The binder covered a patch of an MBL fold metallo-hydrolase from Fibrobacter sp., made largely of loops and flanked by a short strand and a hydrophobic stretch of helix.

Target sequence: MMLLTVLKFITGPIQTNTYLVYNENKKSFIVDPSSGCDKLIELIKKESFDVESIVITHAHFDHIMGIPEILNISPNAAIYVNPLEKAMLQNAELNSSVLIGEDFTYQGNTIDLVEGEIAIGSFDVKVFEVPGHSPCGIALYIEKYLFCGDVLFAGSIGRTDFAGGDQRKLIEGIKTKLLTLPENTIVCPGHMGRTTIGREKKTNPFL

Starting binder, a 74-residue minibinder: MKELYKVGKEFYKALQKIRQLPLPAQRRLFPRIQTVIGYLIKALKAYKKDKKAYKKYLKEAKKALKELKEAASQ

Helices 1 and 2 of the binder formed the interface, reaching the target around Ile10 to Gln15, Leu99 to Glu102, and Arg159 to Phe162. All structures and outcomes here were computed, and none was measured experimentally. Each variant carried one binder mutation and was compared with the parent sequence, the best design up to that point.

## Variant 1: p.Ile37Val

Ile37, in binder helix 2, rested against the target's Phe61. Valine ranked lower, and the binder could not be placed reliably. Losing a methyl group may have loosened the hydrophobic fit.

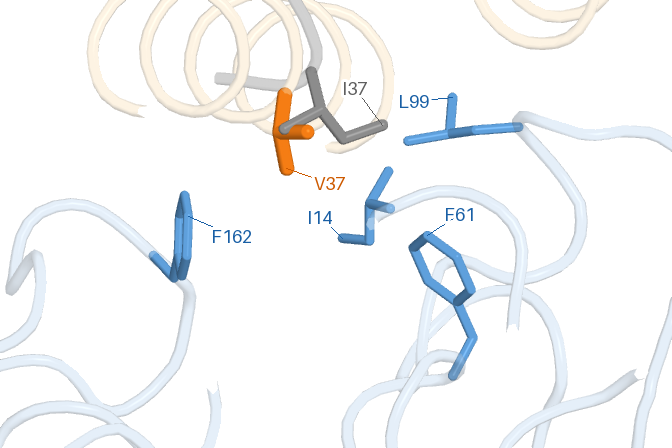
p.Ile37Val near target Ile14, Phe61, Leu99 and Phe162, with the old side chain gray, the new one orange and target residues blue. Throughout, dashed lines are the polar contacts of just the one model drawn; a bond that most other predictions lack is treated as absent in the text.

## Variant 2: p.Ile18Tyr

In binder helix 1, Ile18 had no consistent target contact. Tyrosine was predicted to be deleterious. No trustworthy arrangement of the complex emerged, perhaps because the ring was too bulky here.

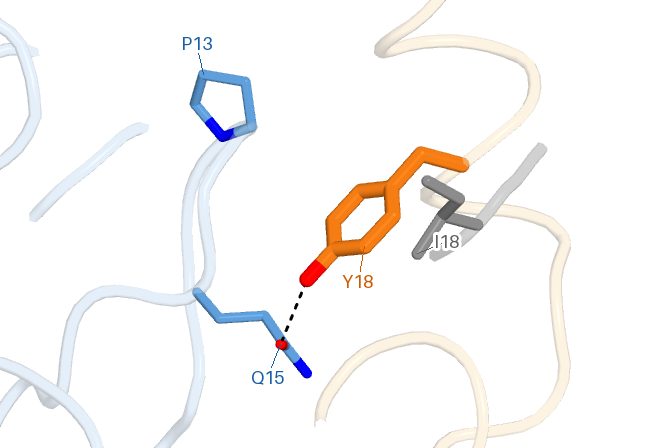
p.Ile18Tyr with target Pro13 and Gln15.

## Variant 3: p.Ile18Val

The same noncontacting isoleucine became valine, a change predicted to be neutral. Val18 only grazed the target's Gln15. The position seemed to tolerate a smaller aliphatic group better than a large aromatic one, and the parent was retained.

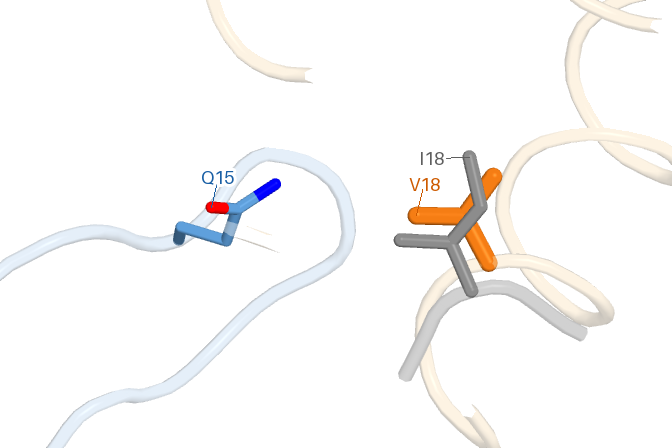
p.Ile18Val with target Gln15.

## Variant 4: p.Leu21Lys

Leu21 lay in a binder loop, without a regular partner on the target. Lysine left the ranking essentially unchanged and was not kept. It found no partner either, which probably explains the indifference to charge.

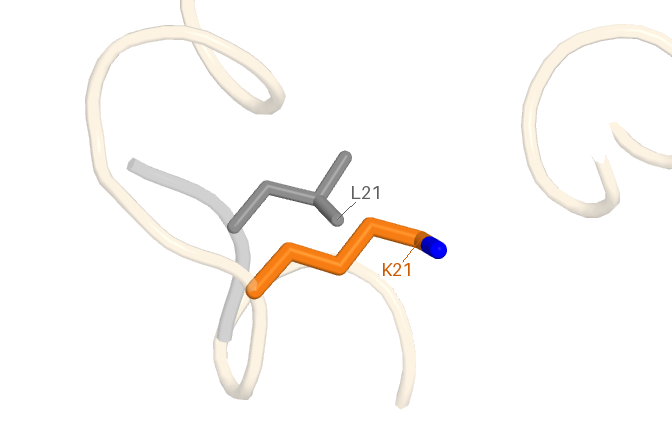
p.Leu21Lys, with no target residue close enough to draw.

## Variant 5: p.Lys62Glu

Lys62, in binder helix 3, made no lasting contact with the target. The charge reversal was predicted to be strongly beneficial, and this variant became the parent sequence.

Glu62 also stayed off the interface, but contacts changed elsewhere. Binder Tyr5 now met target Gly101 and hydrogen-bonded to Asp103, while binder Met1 reached target Glu93. The binder lost contacts from Leu4 and Arg19 to target Leu99 and Thr11, respectively, and its Tyr12 hydrogen bond to target Glu102. Glutamate may have eased repulsion within the lysine-rich helix, though that link is speculative.

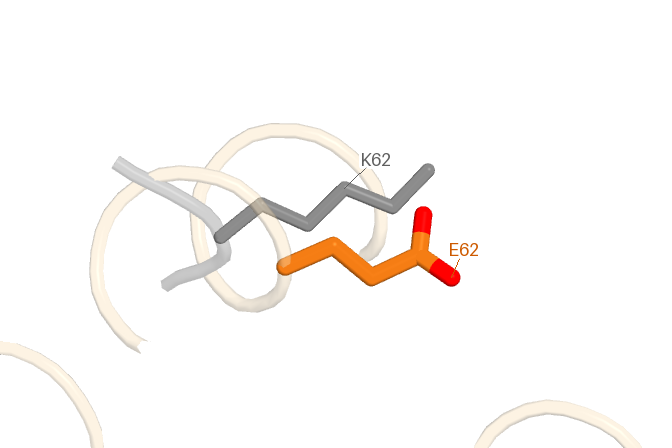
p.Lys62Glu, with no target residue in drawing range.

## Variant 6: p.Arg27Asn

Arg27 of binder helix 2 sat near the target's Lys8, another positive charge. With asparagine, the design ranked far lower. Asn27 leaned on target Met192, while binder Met1 and Tyr5 lost contacts. Any relief of repulsion was apparently outweighed by changes across the interface.

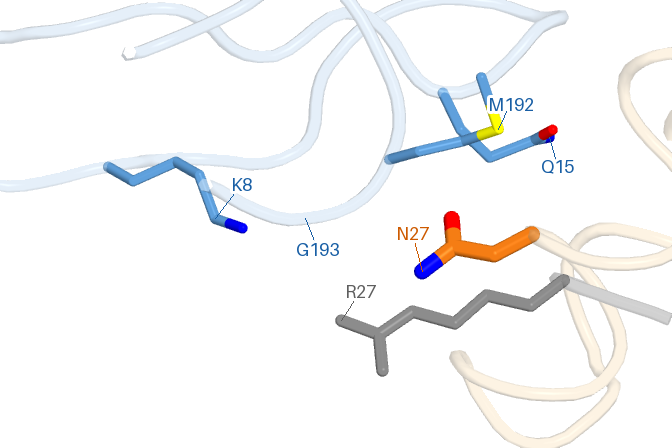
p.Arg27Asn with target Lys8, Gln15, Met192 and Gly193.

## Variant 7: p.Arg19Leu

From binder helix 1, Arg19 hydrogen-bonded to the target backbone at Ile10 and Gly12 and lay against Ile10 and Pro13. Leucine was predicted to destabilize the complex. It merely brushed target Gly12 and Pro13, and its inability to donate side-chain hydrogen bonds was the likely cost.

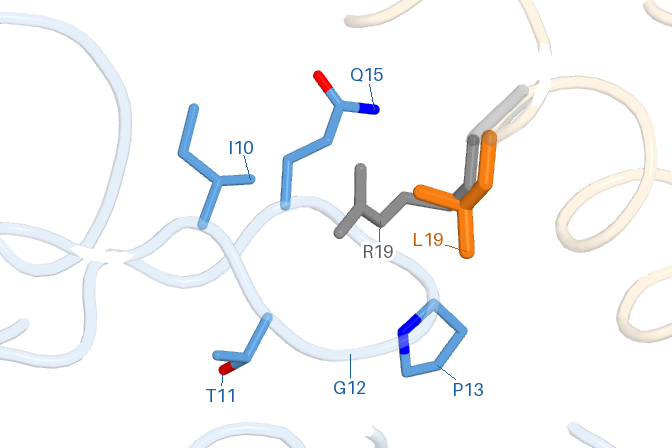
p.Arg19Leu with target Ile10 to Pro13 and Gln15.

## Variant 8: p.Gln26Asn

Gln26, in binder helix 2, made glancing contact with the target's Gln15. Shortening it to asparagine was predicted to be highly deleterious. Asn26 pressed more closely on that residue, but the binder shifted and lost contacts through Met1 and Tyr5. The shorter amide may have fitted only at the expense of helix 1.

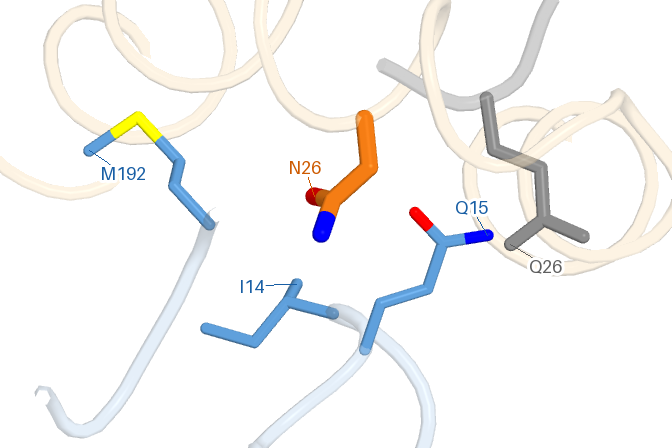
p.Gln26Asn with target Ile14, Gln15 and Met192.

## Variant 9: p.Lys45Asn

Lys45 of binder helix 2 hydrogen-bonded to the backbone of target Asp161. The asparagine variant ranked lower. Asn45 touched target Ala163 instead, and binder Tyr5 lost its bond to target Asp103. Asparagine was probably too short to replace lysine as a donor.

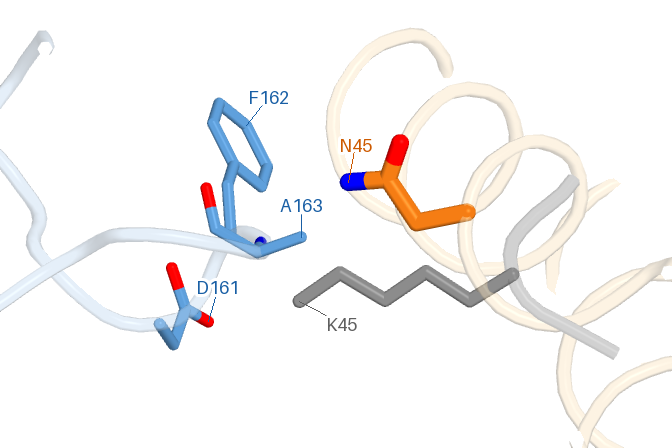
p.Lys45Asn with target Asp161, Phe162 and Ala163.

## Variant 10: p.Arg19Lys

This mutation kept the positive charge of binder Arg19, which bonded to the target backbone at Ile10 and Gly12. A large destabilization of the complex was predicted. Lys19 scarcely reached target Gly12, the binder moved, and its Tyr5 lost the bond to target Asp103. Together with leucine, this suggested a need for arginine's reach and multiple hydrogen-bond donors.

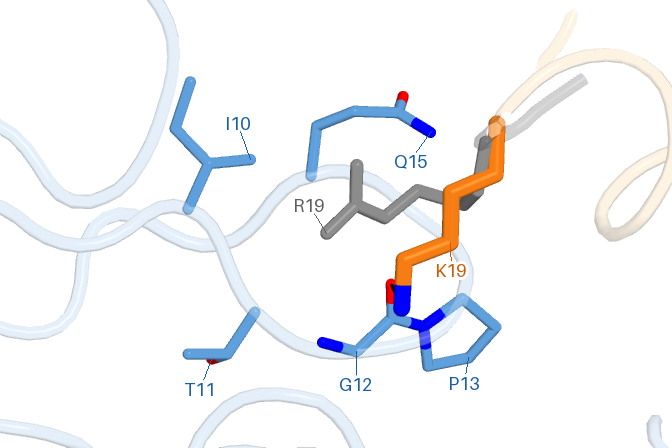
p.Arg19Lys with target Ile10 to Pro13 and Gln15.

## Variant 11: p.Tyr54Phe

Tyr54, in binder helix 3, had no persistent target contact. Removing its hydroxyl was predicted to be beneficial, making this the new parent sequence. Phe54 likewise stayed clear of the target, and binder Met1 let go of target Glu93. These contacts did not explain the gain.

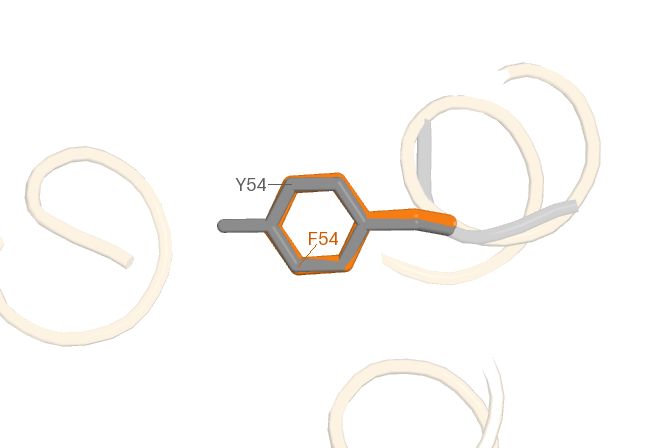
p.Tyr54Phe, with no target residue near enough to show.

## Variant 12: p.Phe11Met

Phe11 of binder helix 1 nestled against the target's Ile100. Methionine ranked much lower and left the binder's placement uncertain. A flexible chain was presumably a poor substitute for the broad, rigid ring.

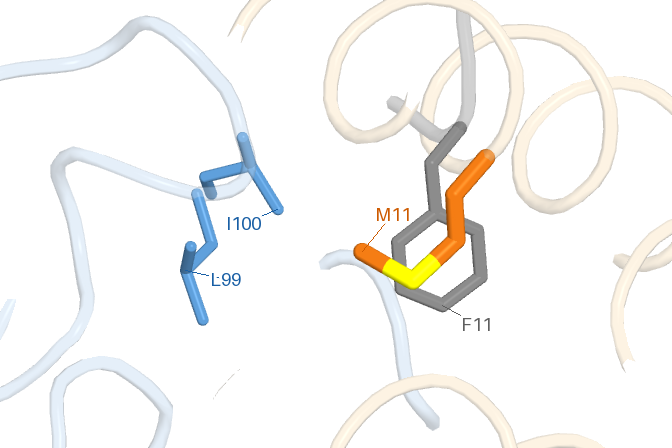
p.Phe11Met with target Leu99 and Ile100.

## Variant 13: p.Arg19Leu

Leucine was tried again in the updated parent, where binder Arg19 still bonded to the target backbone at Ile10 and Gly12. The prediction was again deleterious. Leu19 only skimmed target Gly12, Pro13 and Gln15, consistent with a need for those hydrogen bonds.

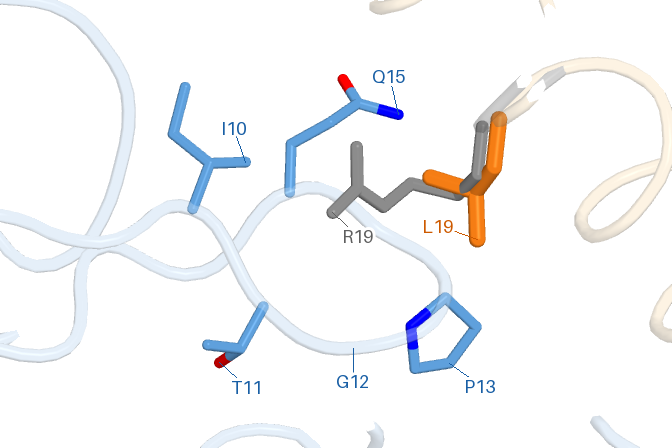
p.Arg19Leu beside target Ile10 to Pro13 and Gln15.

## Variant 14: p.Gln26Ser

Binder Gln26 now rested against the target's Gln15. Serine ranked lower. It hydrogen-bonded to that same residue, but binder Arg19 lost its packing against target Ile10. As with asparagine, a shorter side chain seemed to gain a local contact while disturbing others.

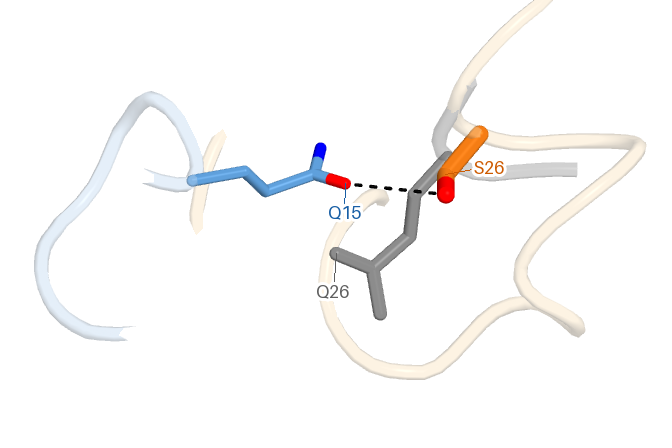
p.Gln26Ser with target Gln15.

## Variant 15: p.Leu4Phe

Leu4, early in binder helix 1, no longer contacted the target consistently. Phenylalanine was predicted to stabilize the complex and was kept. Its ring covered target Val98 and Leu99, although binder Leu44 lost touch with the latter. The larger side chain probably buried hydrophobic surface that Leu4 had missed.

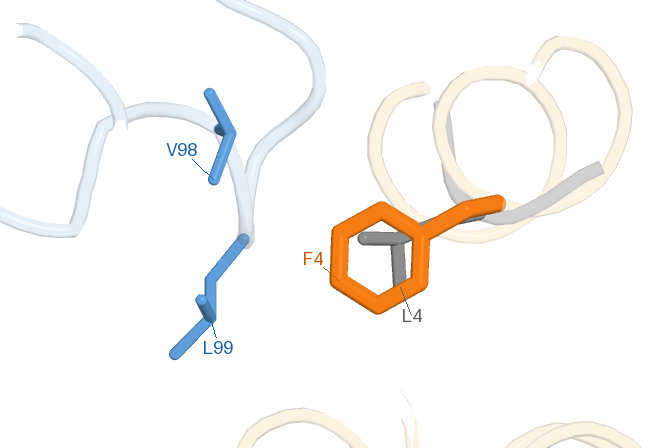
p.Leu4Phe with target Val98 and Leu99.

## The resulting design

The best design combined p.Lys62Glu, p.Tyr54Phe and p.Leu4Phe. It ranked far higher than the starting binder, with a confidently predicted interface.

Final sequence: MKEFYKVGKEFYKALQKIRQLPLPAQRRLFPRIQTVIGYLIKALKAYKKDKKAFKKYLKEAEKALKELKEAASQ

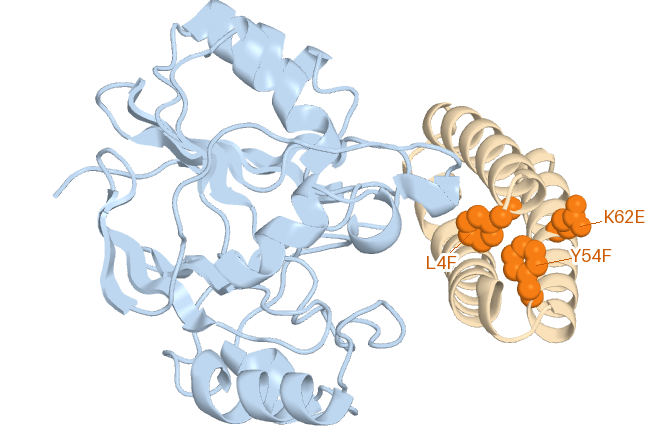
The final complex, with the target pale blue, the binder pale orange and side chains that differ from the start as orange spheres.

## What the target wants

The predictions favored hydrophobic cover for target Val98 to Ile100, with aromatic rings at binder positions 4 and 11. Binder Leu40 and Leu44 completed that cover but were never varied. Isoleucine was preferred to valine at binder position 37, which finally lay against target Phe162.

Long polar side chains were favored at three binder positions: Arg19 for the target backbone at Ile10 and Gly12, Lys45 for the backbone of target Asp161, and Gln26 near target Gln15. Binder Tyr5, also unvaried, often lost contacts in lower-ranking variants. Away from the interface, binder Glu62 and Phe54 were preferred for uncertain reasons.

The predictions argued against shortening binder residues 19, 26, 27 or 45, even to keep a charge or remove an apparent repulsion, and against tyrosine at position 18 or methionine at position 11.